The target was a death domain-containing protein from Deuterostomia.

Target sequence: MPRTCASIYDVNGVMCDRKILTISTLIGQRYPELGLKLGLTEAQLAQIKASEPEDLQHQVFHTLDLWRRQEGKGATLEKLNDALKELGWISVLTQIRNTPDNFYVVV

Starting nanobody (VHH), with residues numbered sequentially along the chain: QVQLQESGGGLVQPGGSLRLSCAASGSIANINVMGWYRQVPGKERELVATISSGGIKIFADSARGRFTISRGNAKNTVYLQMNNLKPEDTAVYYCWSYFNTPGDDETWGQGTQVTVSS

All structures and binding outcomes described here were computed predictions, not laboratory measurements.

## Mutant 1: p.Tyr98Leu

The change p.Tyr98Leu, in CDR3 of the starting binder, put the mutant far ahead in the prediction. Tyrosine had rested against target Leu26 and Gln95, whereas leucine kept only Leu26. Binder Asn32 gained a hydrogen bond to the Leu26 backbone, Tyr37 gained one to target Asn98, and Leu47 reached target Thr99, although binder Glu106 lost its bond to Gln95. The smaller aliphatic side chain probably let the surfaces settle together. This mutant became the template.

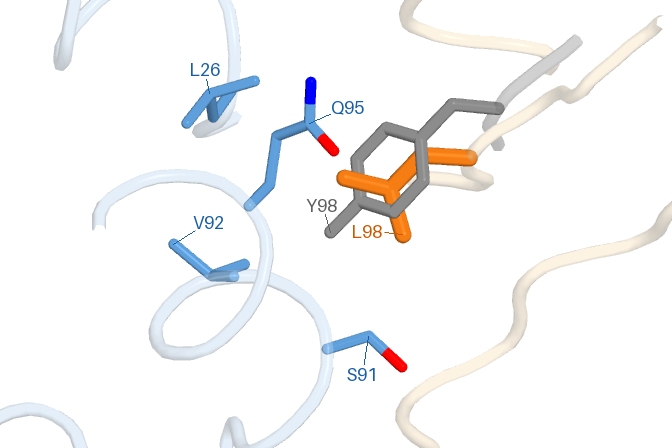
The p.Tyr98Leu site, with the old side chain in gray, the new one in orange, and target Leu26, Ser91, Val92 and Gln95 in blue. Dashes in these pictures mark polar contacts in a single prediction; the description keeps to bonds found in a majority of the models.

## Mutant 2: p.Ser52His

With p.Ser52His in CDR2, predicted affinity was far lower than the template's. Serine had sat against Thr25 on a target helix, but with histidine the complex could not be modelled reliably. The imidazole ring may have been too large for the space, though no dependable structure showed a clash. Ser52 was retained.

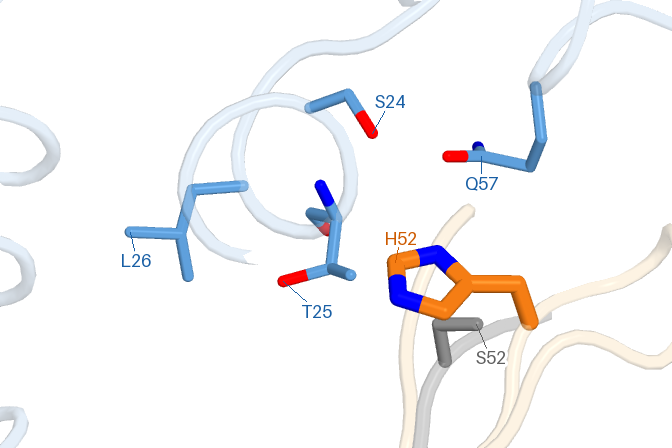
Binder change p.Ser52His beside target Ser24, Thr25, Leu26 and Gln57.

## Mutant 3: p.Phe59Tyr

The CDR2 change p.Phe59Tyr left predicted affinity about level. Both rings lay against target Tyr104 and Val106, and both residues formed a backbone hydrogen bond with Tyr104. The added hydroxyl apparently offered nothing to this pairing with a target strand, and the template kept Phe59.

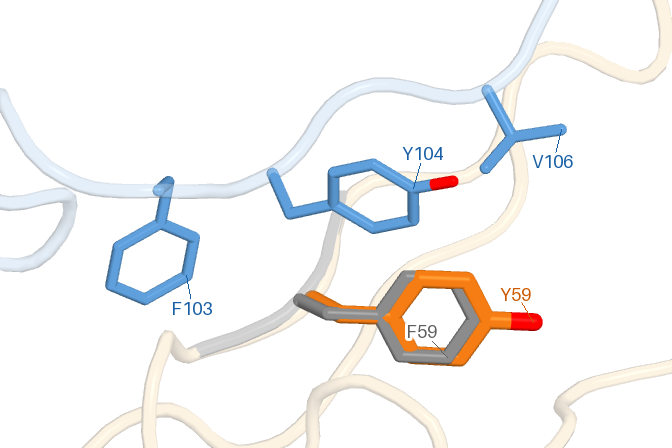
Binder change p.Phe59Tyr with target Phe103, Tyr104 and Val106.

## Mutant 4: p.Glu106Ser

The mutant carrying p.Glu106Ser in CDR3 came out far behind in the prediction. Glutamate had only grazed target Ser91, and serine made no consistent contact. The bonds from binder Asn32 to target Leu26 and from Tyr37 to target Asn98 disappeared, as did Leu47's contact with target Phe103. Binder Asp61 gained a backbone bond with target Asn102, and Trp96 reached Leu26. Glutamate's own faint contact could not explain the penalty, so it may have supported the loop or the overall pose. It stayed in the template.

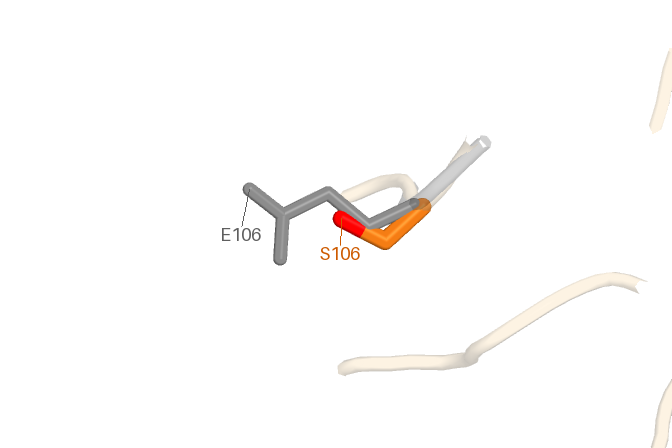
The p.Glu106Ser site, with the old binder overlaid on the new pose and no target residue near enough to draw.

## Mutant 5: p.Leu98Arg

Predicted affinity was much lower after p.Leu98Arg in CDR3. Leucine had nestled against target Leu26, while arginine yielded no trustworthy binding arrangement. A long, charged side chain was presumably a poor partner for this nonpolar spot. Together with the tyrosine result, this suggested a preference for a compact hydrophobic residue, and Leu98 remained.

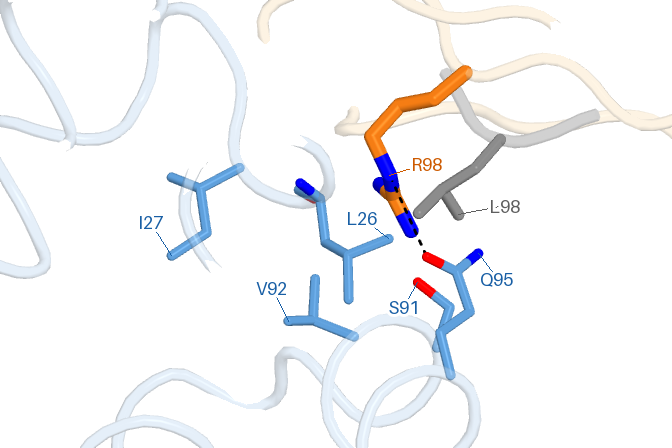
Binder change p.Leu98Arg among target Leu26, Ile27, Ser91, Val92 and Gln95.

## Mutant 6: p.Gly103Pro

Introducing p.Gly103Pro into CDR3 made little difference to the prediction. Glycine had brushed target Arg30, and proline had no stable contact. Because proline restricts the backbone, the tie suggested that glycine's flexibility was not essential here. The change was not kept.

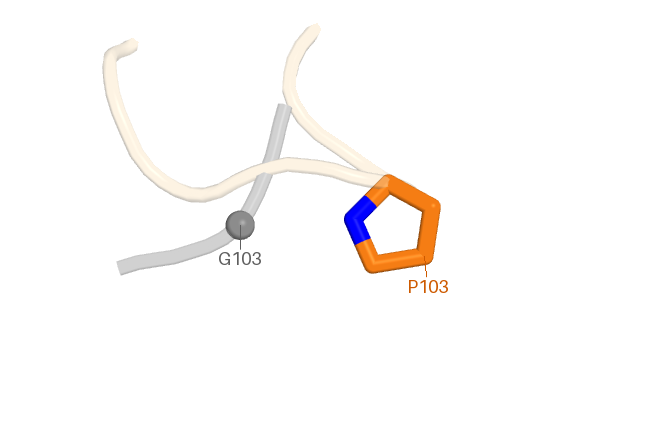
The p.Gly103Pro site, with the old binder overlaid on the new pose and no target residue within drawing range.

## Mutant 7: p.Asn100Glu

The CDR3 change p.Asn100Glu came out ahead in the prediction. Asparagine had touched target Gly28 and Gln29 and hydrogen-bonded to the Gln29 backbone. Glutamate extended both packing and hydrogen bonding along the Gly28–Arg30 loop, with the bonds directed to its backbone. Binder Thr101 also gained a backbone bond to Arg30, and Asp104 bonded to the backbone of target Val92. A carboxylate readily accepts hydrogen bonds from backbone amides, and the nearby positive Arg30 may have favored it too. This mutant became the template.

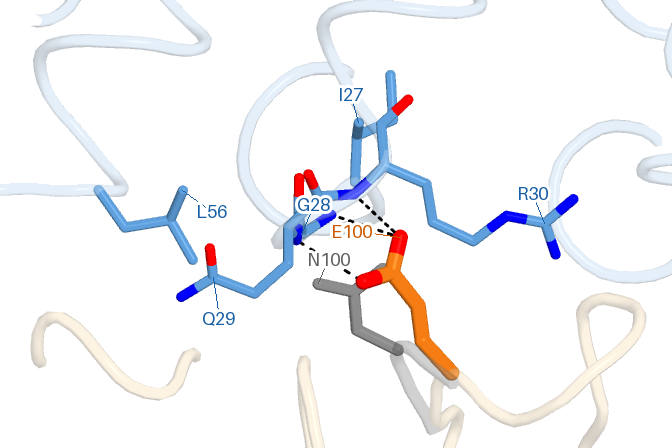
Binder change p.Asn100Glu with target Ile27, Gly28, Gln29, Arg30 and Leu56.

## Mutant 8: p.Thr101Asp

Next in CDR3, p.Thr101Asp gave lower predicted affinity. Threonine's backbone had bonded to target Arg30, which aspartate scarcely reached. Binder Glu100 lost its packing against Gly28 and Arg30 and its bond to the Arg30 backbone. New contacts from binder Asn32 to the target Thr25 backbone and from Pro102 to target Trp89 did not compensate. In this template, the added acid seemed to disturb its neighbor's grip, and Thr101 was kept.

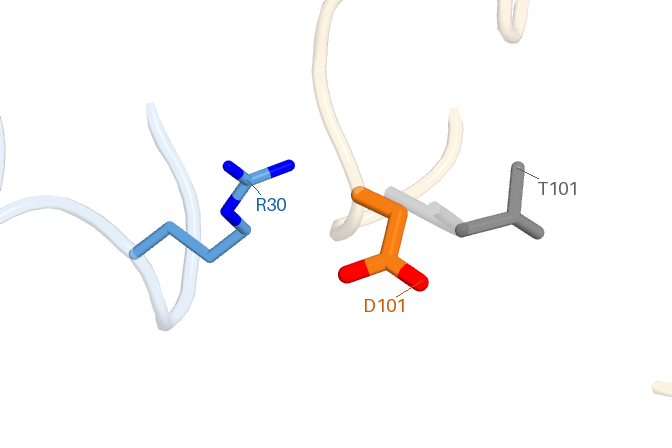
Binder change p.Thr101Asp near target Arg30.

## Mutant 9: p.Lys57Ala

The prediction was essentially unchanged by p.Lys57Ala in CDR2. Alanine preserved lysine's backbone hydrogen bond with target Val106. The position evidently contributed through its main chain, so its charge and length mattered little. The template retained Lys57.

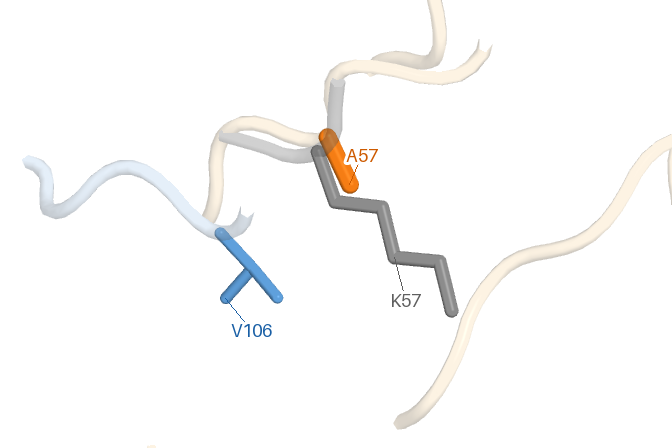
Binder change p.Lys57Ala beside target Val106.

## Mutant 10: p.Gly103Gln

A mutant with p.Gly103Gln in CDR3 finished level with the template in the prediction. Glutamine, like glycine, only skimmed target Arg30. Neighboring binder Asp104 lost its bonds to the backbone of target Ile90 and Ser91 and its packing against Ser91, without evident cost. As with proline, the position appeared tolerant, and Gly103 stayed.

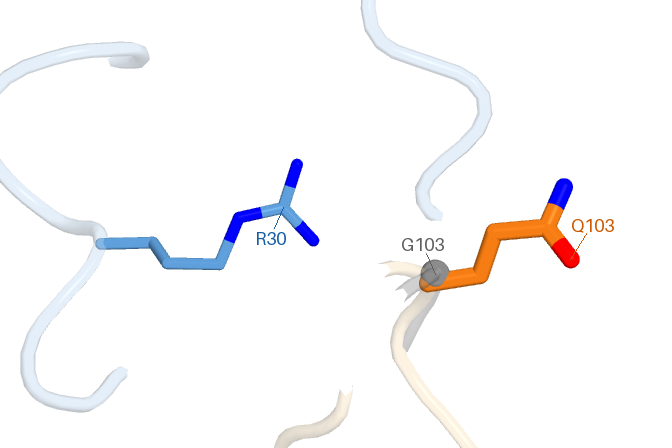
Binder change p.Gly103Gln near target Arg30.

## Mutant 11: p.Asn32Leu

In CDR1, p.Asn32Leu fell behind the template in the prediction. Asparagine's hydrogen bond to the target Leu26 backbone gave way to packing against Ile27 and Gly28, and binder Val33 gained contact with Leu26. In the framework, however, Tyr37 lost its bond and packing with target Asn98, and Leu47 left target Thr99. Leucine's shape may have shifted the binder at the expense of those contacts. The change was discarded.

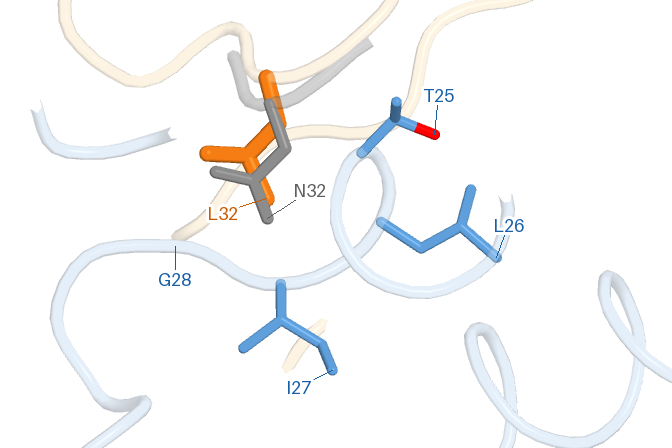
Binder change p.Asn32Leu with target Thr25, Leu26, Ile27 and Gly28.

## Mutant 12: p.Trp96Phe

Predicted affinity was lower with p.Trp96Phe in CDR3. Either ring rested on target Gln95, and binder Glu106 regained its bond to that residue. However, binder Thr101 lost its backbone bond to target Arg30, and Asp104 lost contact with target Trp89 and its bond to the Ile90 backbone. The larger indole may have helped hold the rest of CDR3 in position, and Trp96 was retained.

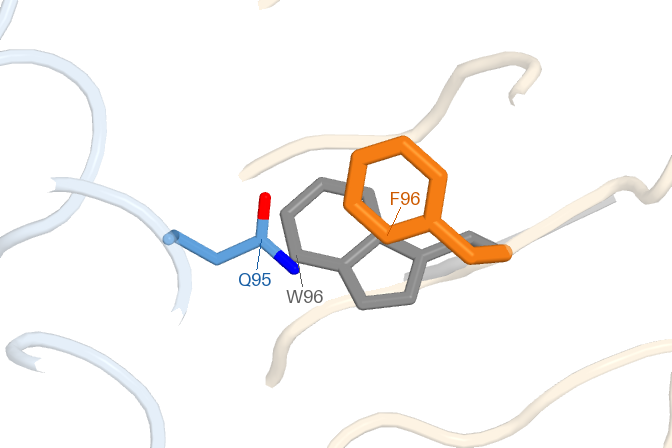
Binder change p.Trp96Phe against target Gln95.

## Mutant 13: p.Asn32Ile

The CDR1 change p.Asn32Ile moved the mutant ahead in the prediction. Isoleucine gave up asparagine's bond to the target Leu26 backbone but packed against Leu26, Ile27 and Gly28, while binder Ser52 gained a hydrogen bond to target Gln57. Unlike leucine, it reached Leu26 itself and left the framework contacts intact. Since the two are equally large and nonpolar, isoleucine's branching close to the backbone probably gave the better fit. This mutant became the template.

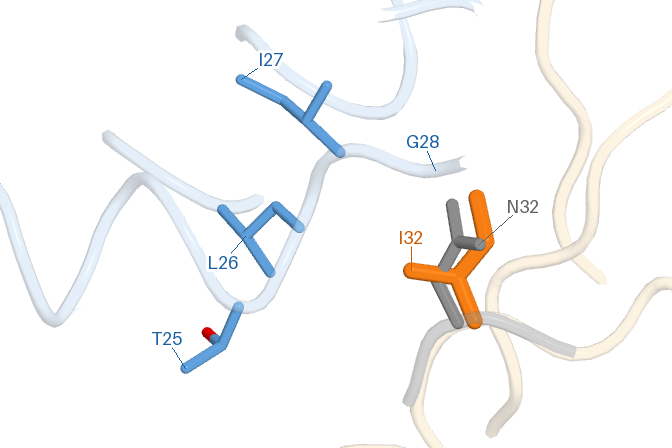
Binder change p.Asn32Ile with target Thr25, Leu26, Ile27 and Gly28.

## Mutant 14: p.Thr101Asp

On the Ile32 template, p.Thr101Asp left predicted affinity about the same. Aspartate again traded the backbone bond to target Arg30 for a glancing contact, but this time binder Glu100 kept its interactions. The earlier penalty therefore seemed to depend on the surrounding sequence and may have reflected the disturbance of Glu100. Thr101 remained.

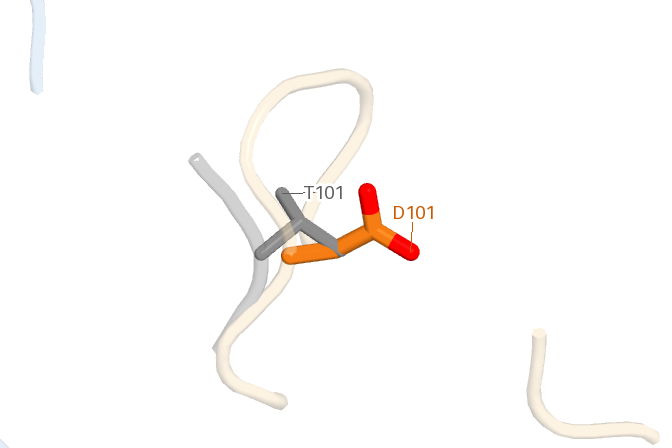
The p.Thr101Asp site, with no target residue close enough to be shown.

## Mutant 15: p.Gly55Asp

With p.Gly55Asp in CDR2, the mutant came out neither ahead nor behind in the prediction. Both residues made only marginal contact with target Val106, and binder Glu106 lost its packing against target Ser91. The new carboxylate found no partner at this apparently peripheral position, and the template kept Gly55.

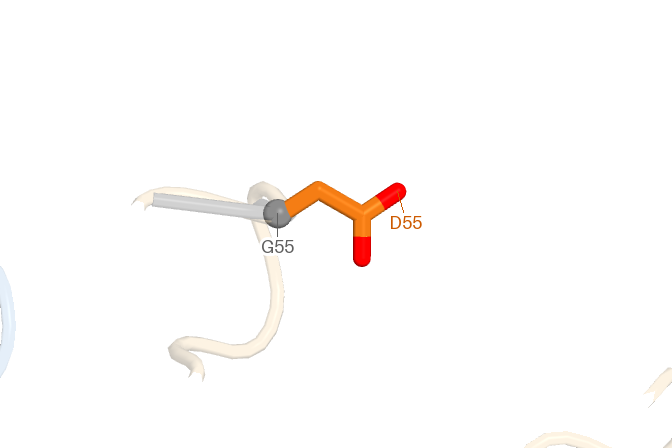
The p.Gly55Asp site, with no target residue near enough to draw.

## Mutant 16: p.Asp104Glu

The CDR3 change p.Asp104Glu produced no clear shift in predicted affinity. Aspartate had packed against target Trp89, Ser91 and Val92 and bonded to the backbone from Ile90 to Val92. The longer glutamate kept only the packing against Trp89 and Val92. As in mutant 10, the lost hydrogen bonds appeared dispensable, and the change was not adopted.

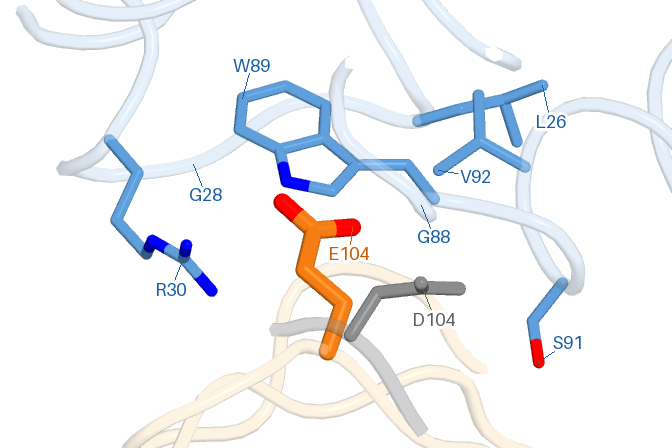
Binder change p.Asp104Glu with target Leu26, Gly28, Arg30, Gly88, Trp89, Ser91 and Val92.

## The resulting design

The best design was mutant 13, combining p.Tyr98Leu, p.Asn100Glu and p.Asn32Ile. It came out far ahead of the starting binder in the prediction, with a confidently modelled interface.

Final sequence: QVQLQESGGGLVQPGGSLRLSCAASGSIANIIVMGWYRQVPGKERELVATISSGGIKIFADSARGRFTISRGNAKNTVYLQMNNLKPEDTAVYYCWSLFETPGDDETWGQGTQVTVSS

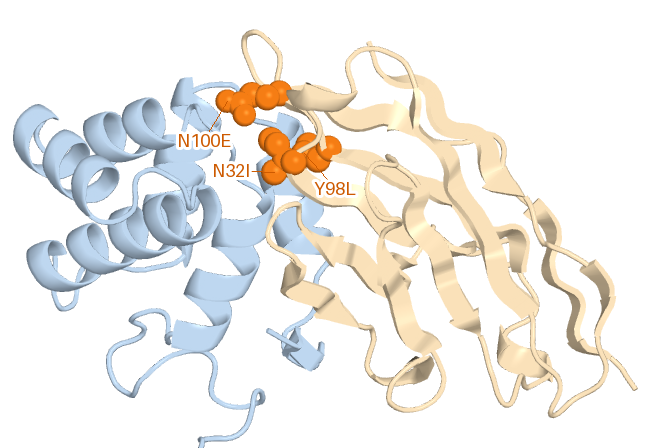
The final complex, with the target in pale blue, the binder in pale orange, and side chains differing from the start as orange spheres.

## What the predictions favored

The predictions favored close complementarity to the target stretch from Leu26 to Arg30. This called for a compact aliphatic residue at binder position 98, isoleucine at 32, and glutamate at 100 to engage the loop backbone. Small Ser52 suited the space by target Thr25 and Gln57. Large Trp96 against target Gln95 and Glu106 near target Ser91 were also preferred to their replacements, possibly as supports for CDR3.

Binder positions 57 and 59 paired through their backbones with target Val106 and Tyr104 and tolerated the side chains tried, as did 55, 103 and 104. Binder Tyr37, Leu47, Ile56 and Ile58 also contributed to the modelled interface but were never varied.

The predictions argued most strongly against arginine or tyrosine at binder position 98, histidine at 52 and serine at 106. They also disfavored leucine at 32 and phenylalanine at 96, while aspartate at 101 was at best neutral.